# Reading a nanobody interface on an EthD domain protein

The target is an EthD domain-containing protein from the leotiomyceta fungi, possibly a single domain of a longer chain. Its site combines helices, hydrophobic strand residues and a short loop.

Target sequence: MATVILQYPVGHDFDIEYYVKTHLPIADKVWGPEGLKSWEVIKLGGESPYQIYTVLKWESAAAFQKAAVSEGAKVVQDDVKNFTTAAPVLVFGEAVGAS

Starting nanobody: EVQLVESGGGLVQPGGSLTLSCAASGFGFRIFLTAWYRQAPGKKRELVAGIFDNGSTNYADSVKGRFTISRDNAKNSVYLQMNSLRAEDTAVYYCAALILDRRGIPRWRPYWGQGTLVTVSS

All structures and changes in binding described here are predicted, not measured. Numbering is sequential along each chain, with no antibody scheme, and residues are the binder's unless marked as the target's. Each variant is compared with the parent sequence, the best design so far.

## The binding loops and the target's strands

The first variant has asparagine in place of Gly50, methionine for Asp53, valine for Leu98 and phenylalanine for Trp108. Only Trp108 makes substantial contact, with target Phe64, Ala68, Ala73, Gln77 and Leu90. The predicted direction of binding is downward. No reliable pose emerges, though shrinking two hydrophobic side chains may leave a gap.

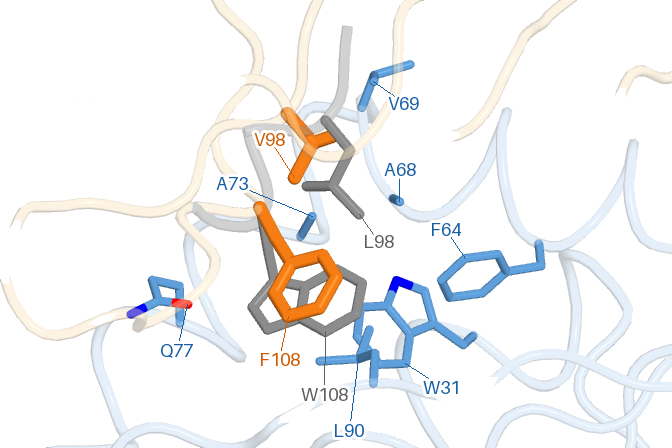
Phenylalanine for Trp108 and valine for Leu98 near target Phe64 and Leu90, with old side chains gray, new ones orange and target residues blue. In every panel, a dashed line is a polar contact in that particular model; the description keeps to bonds found in a majority of the models.

Arginine in place of Gly50, isoleucine for Asp53 and alanine for Gly104 alter residues that at most graze the target. They leave the modelled hold much looser, with no dependable pose. Arginine may need more room than glycine leaves beside target Gln65.

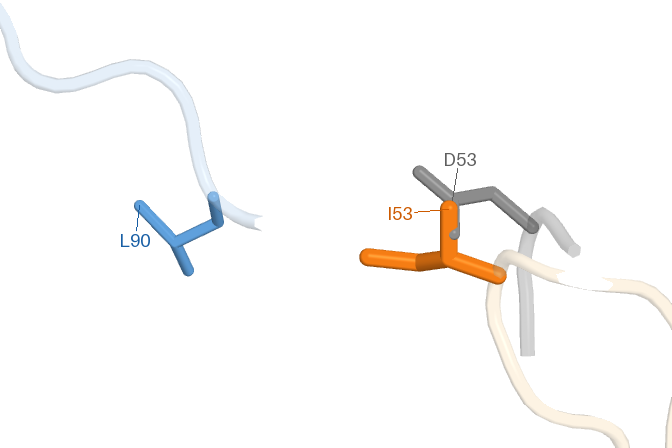
Isoleucine for Asp53, overlaid on the parent's pose near target Leu90.

Next come tyrosines in place of Phe32 and Leu33, and leucine for Ile105. Phe32 lies against target Phe64, Leu90, Val91 and Phe92, Leu33 against target Phe64 and Gln65, and Ile105 against target Ala87. If these are applied, binding is expected to go down. The geometry is uncertain, but burying hydroxyls in a hydrophobic patch could be costly.

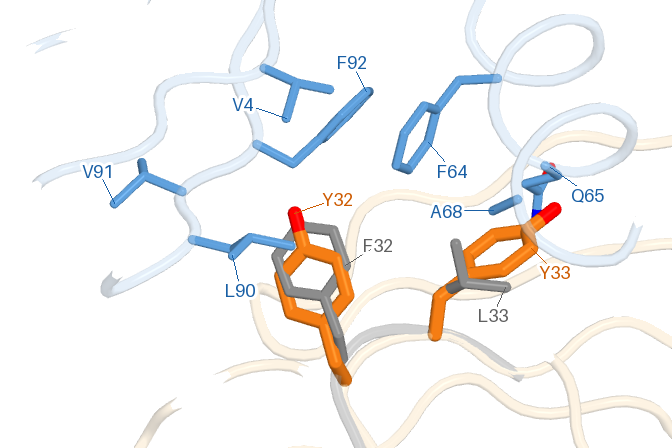
Tyrosines for Phe32 and Leu33, overlaid near target Phe64, Gln65 and Leu90.

Tyrosine in place of Phe32 recurs with leucine for Phe52 and aspartate for Asn54. Phe52 covers target Ala61, Phe64, Gln65 and Phe92, the last of which Asn54 brushes. Predicted binding moves downward. Without a trustworthy pose, disturbed aromatic packing is only a plausible cause.

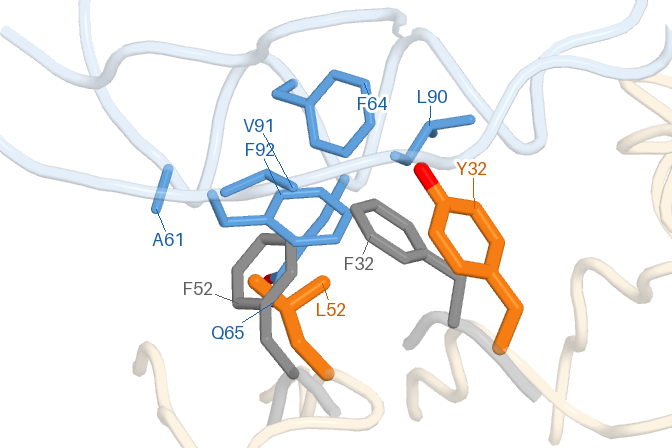
Tyrosine for Phe32 and leucine for Phe52 near target Phe64 and Phe92.

Serine in place of Phe52 comes with tryptophan for Ala96, phenylalanine for Pro106 and valine for Pro110. Pro106 rests on target Leu90, and Pro110 on target Val69, which Ala96 skims. The computed hold is looser. The binder cannot be placed reliably, but serine is probably too small to cover the ring's patch.

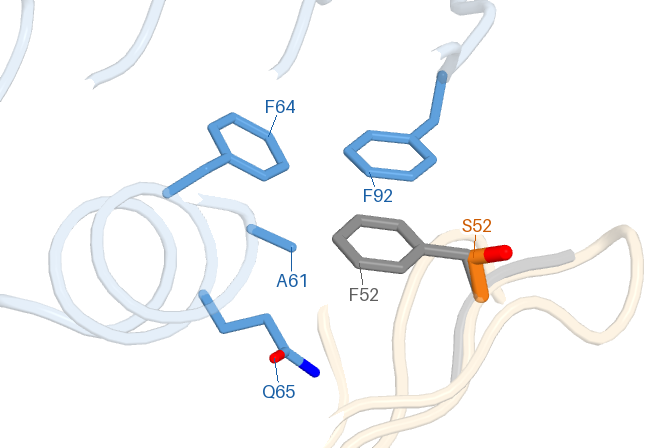
Serine for Phe52, overlaid near target Ala61, Phe64, Gln65 and Phe92.

## CDR3, CDR1 and the target's Gln65

Methionine in place of Thr34, aspartate for Asn54 and glycine for Pro106 alter two glancing contacts, with target Gln65 and Phe92, and the proline's packing on target Leu90. With these applied, binding is predicted to go up greatly, and this variant becomes the parent sequence.

The new residues themselves touch little. However, Trp108 now packs against target Pro88 and hydrogen-bonds to its backbone, giving up target Phe64 and Ala68. Tyr37 bonds to the backbone of target Gln65, and Ile105 leaves target Ala87. Flexible glycine may let CDR3 settle differently, although no replacement is isolated.

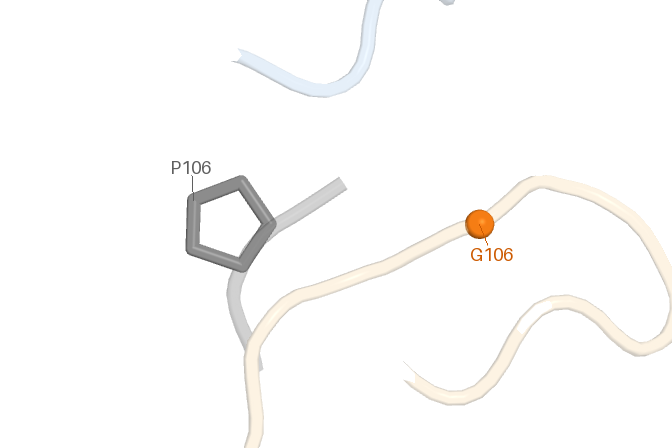
Glycine for Pro106, with the old binder overlaid on the new pose.

Now take glutamine in place of Leu33, asparagine for Asp53 and proline for Gly106. Leu33 meets target Gln65, while the other two skim target Leu90 and Ala87. The predicted direction is steeply downward. No pose is dependable, but proline may undo the new CDR3 arrangement.

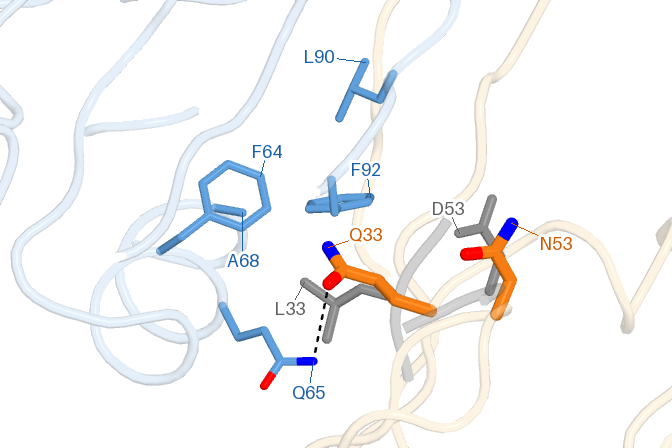
Glutamine for Leu33 and asparagine for Asp53 near target Gln65 and Leu90.

Glutamine in place of Leu33 and asparagine for Asp53 appear again, now with threonine for Met34, which has no steady contact, and asparagine for Asp54, which grazes target Phe92. These leave the modelled hold tighter, and all are carried into the parent sequence, alongside Gly106.

Gln33 still packs against target Gln65 and adds hydrogen bonds to its side chain and backbone. Phe32 also reaches target Val4, and Arg107 meets target Lys81. An amide is a natural partner for another amide, though the gain belongs to the whole set. The contrast with the preceding variant points toward glycine at 106, but positions 34 and 54 also differ.

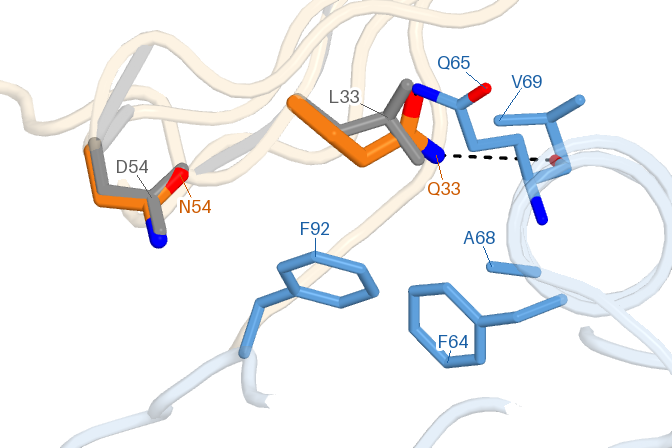
Glutamine for Leu33 and asparagine for Asp54 near target Gln65 and Phe92.

## The aromatic contacts and their surroundings

Leucine in place of Asn54 accompanies phenylalanine for Asn58 and tyrosine for Trp108. Asn58 hydrogen-bonds to target Gln65, and Trp108 to target Pro88. If these are made, binding is expected to fall sharply. No reliable complex results, but phenylalanine cannot supply the amide's bond, and tyrosine may not reproduce the indole's geometry.

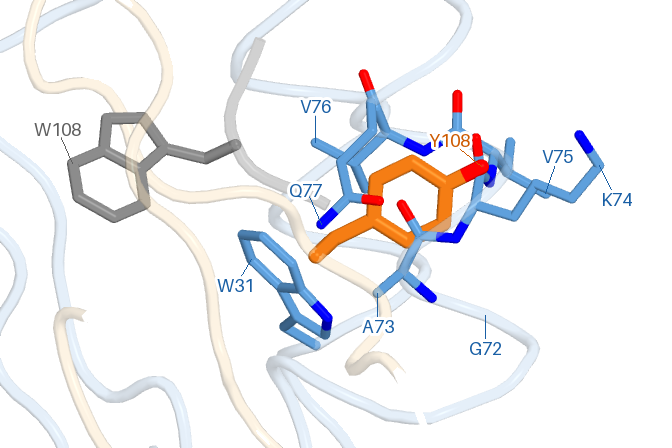
Tyrosine for Trp108, overlaid near target Ala73 and Gln77.

Leucine in place of Phe32, glycine for Ala35 and lysine for Arg107 change the ring on the hydrophobic patch, a faint contact with target Gln65 and the contact with target Lys81. Predicted binding heads far downward. Leu32 keeps target Phe64 and Leu90 but misses target Val4, Val91 and Phe92, and Lys107 has no steady partner. Leucine probably underfills the patch.

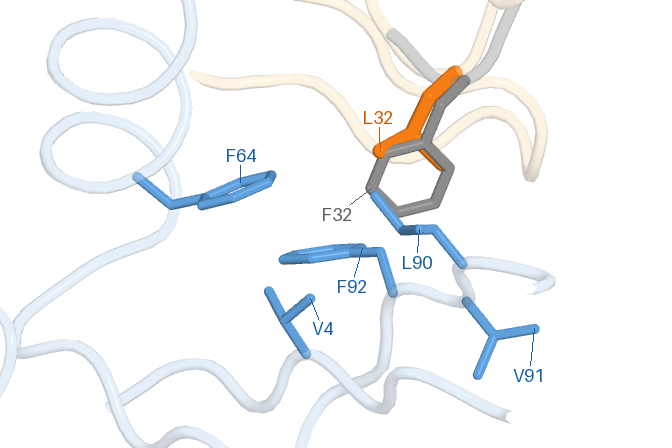
Leucine for Phe32 among target Val4, Phe64, Leu90, Val91 and Phe92.

Glycine in place of Gln33 joins leucine for Arg102, proline for Gly106 and asparagine for Pro110. Gln33 bonds to target Gln65 and Pro110 covers target Val69, while Arg102 has no stable contact. The computed hold is much looser. The pose is unresolved, and either lost contacts or a stiffened CDR3 could be responsible.

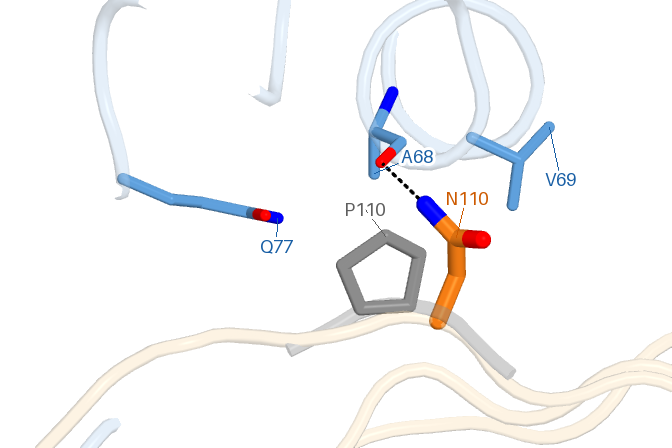
Asparagine for Pro110 near target Ala68, Val69 and Gln77.

Histidine in place of Ile51, tyrosine for Ala97 and glutamine for Arg109 affect residues that only brush target Gln65, Val69 and Gln77, respectively. With these applied, predicted binding drops greatly. The new side chains add no contact. Trp108 gains target Gln77, but packing on target Val4, Lys66 and Val69 thins, suggesting an indirect effect through the binder's shape.

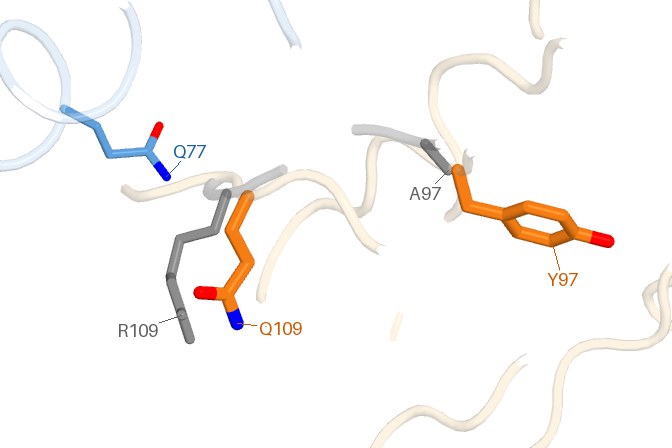
Glutamine for Arg109 and tyrosine for Ala97, with target Gln77.

Threonine in place of Ile51 comes with tyrosines for Phe52 and Arg107, and isoleucine for Ser56. Phe52 and Ser56 share target Phe92, and Arg107 lies against target Lys81. The computed direction is strongly downward.

Yet Tyr107 touches target Leu6, Gln77, Val80 and Pro88 and bonds to target Tyr8, while Ile56 extends to target Gly93 and Glu94. Against that, Tyr52 loses target Ala61, and Phe32, Ala96 and Leu100 lose some packing. The contacts do not readily explain so large a fall, and a wider footprint need not be a better one.

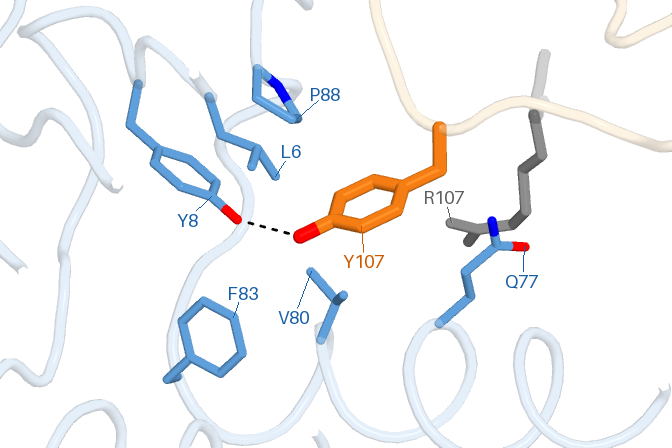
Tyrosine for Arg107 near target Leu6, Tyr8, Val80 and Pro88, with the old binder overlaid.

Consider histidine in place of Gln33, arginine for Phe52, methionine for Leu98 and tyrosine for Gly106. The first two positions engage target Gln65, and the others make only light contact. These leave the predicted hold far looser. No pose is convincing, though a charge at 52 probably suits the hydrophobic patch poorly.

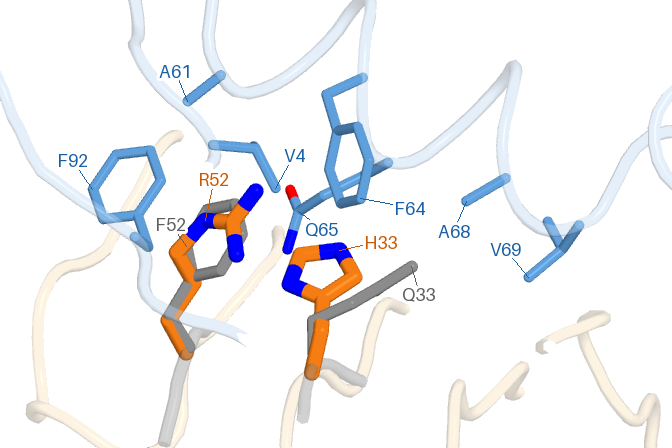
Arginine for Phe52 and histidine for Gln33, overlaid near target Phe64, Gln65 and Phe92.

## Polar contacts along the target's helices and loop

Alanine in place of Gln33, lysine for Ala35, leucine for Phe52 and phenylalanine for Asn58 all alter neighbors of target Gln65. If they are applied, binding is expected to go down steeply. The structure is uncertain, but removing hydrogen-bond partners and an aromatic contact together is a likely cause.

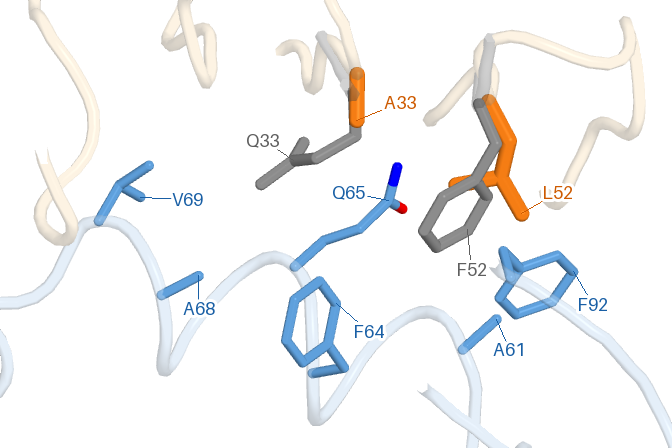
Leucine for Phe52 and alanine for Gln33, overlaid near target Gln65 and Phe92.

Phenylalanine in place of Leu100, histidine for Trp108 and threonine for Arg109 change residues that together cover target Ala87, Pro88 and Leu90 and graze target Gln77. Modelled binding turns sharply downward. Phe100 and His108 both touch target Leu90, and the backbone of His108 bonds to target Gln77, but their contacts with target Ala87 and Pro88 are gone. Releasing that loop may explain the decline.

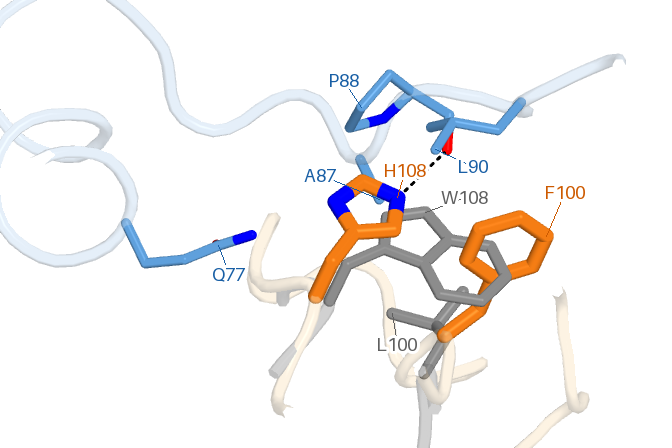
Histidine for Trp108 and phenylalanine for Leu100 near target Ala87, Pro88 and Leu90.

Alanine in place of Gln33 returns with aspartate for Asn53, glutamate for Asp101 and proline for Ile105. Only Gln33, bonded to target Gln65, has a firm contact. The predicted hold stays about as it was, and the parent sequence is kept. Ala33 loses the hydrogen bonds, but the backbone of Thr34 now bonds to target Gln65, and Leu98 meets target Phe64. These may compensate, so glutamine at 33 appears dispensable in this setting.

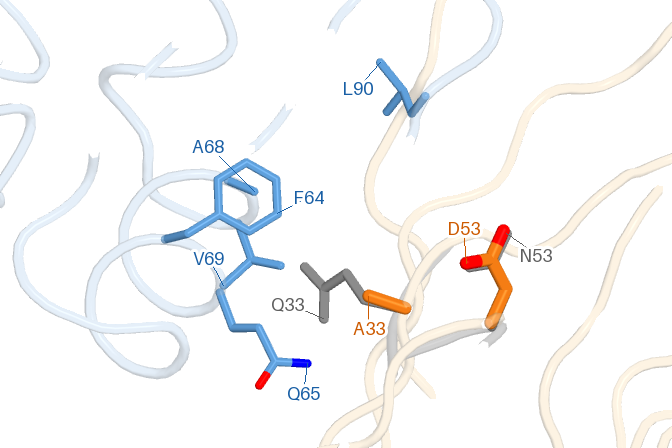
Alanine for Gln33 and aspartate for Asn53 near target Gln65 and Leu90.

Leucine in place of Phe32 and phenylalanine for Trp108 change two rings resting on target Leu90, while tyrosines replace the lightly touching Ala35 and Asn54. With these applied, binding is predicted to fall greatly. No pose can be trusted, but smaller side chains at 32 and 108 probably sacrifice packing and the bond to target Pro88.

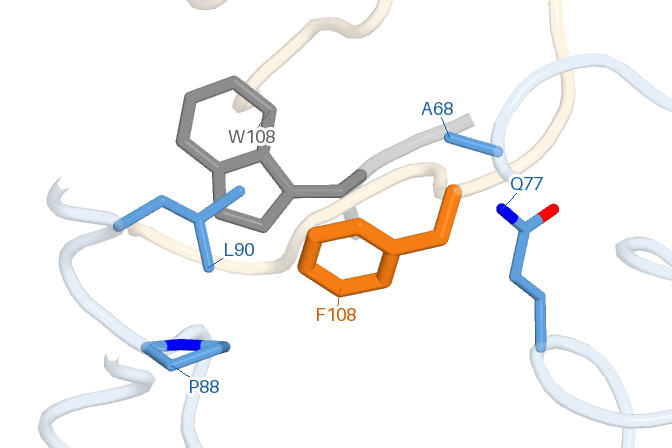
Phenylalanine for Trp108, overlaid near target Pro88 and Leu90.

Methionine in place of Gly50 comes with glutamate for Arg107 and asparagine for Arg109. Arg107 meets target Lys81, and the others skim target Gln65 and Gln77. The predicted direction is far downward. With no settled pose, crowding at 50 and the altered charge of CDR3 remain guesses.

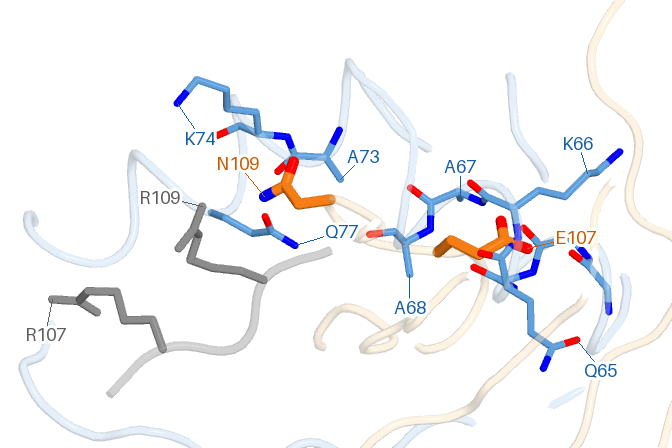
Asparagine for Arg109 and glutamate for Arg107, overlaid with target Gln65, Lys74 and Gln77.

## The whole interface

The best design has glutamine in place of Leu33, asparagine in place of Asp53 and glycine in place of Pro106. It is predicted to bind far better than the start, and its interface is modelled with confidence.

Final sequence: EVQLVESGGGLVQPGGSLTLSCAASGFGFRIFQTAWYRQAPGKKRELVAGIFNNGSTNYADSVKGRFTISRDNAKNSVYLQMNSLRAEDTAVYYCAALILDRRGIGRWRPYWGQGTLVTVSS

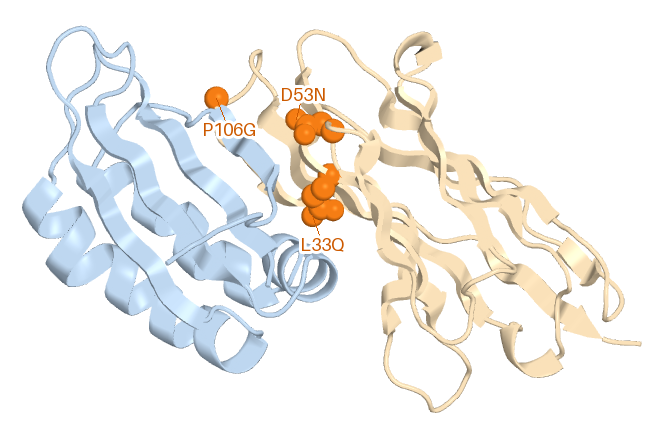
The final complex, with the target pale blue, the binder pale orange and side chains that differ from the start as orange spheres.

The predictions favor phenylalanines at binder positions 32 and 52, covering the hydrophobic patch around target Phe64 and Phe92. They favor tryptophan at 108, which combines packing on target Pro88 and Leu90 with a hydrogen bond to the target's backbone, and flexible glycine nearby at 106. Target Gln65 appears to want hydrogen-bond partners, here Tyr37, Asn58 and Gln33, although the backbone of Thr34 may stand in for the last. Tyr37, Ala96, Pro110 and Trp112 supply nonpolar cover for target Val69.

The predictions disfavor variants that shrink the aromatic side chains at 32, 52 and 108 or make them more polar, restore proline at 106, replace Arg107, or put bulk at Gly50 or Ala35. Because the replacements always come in groups, these are recurring patterns, not isolated effects of single residues.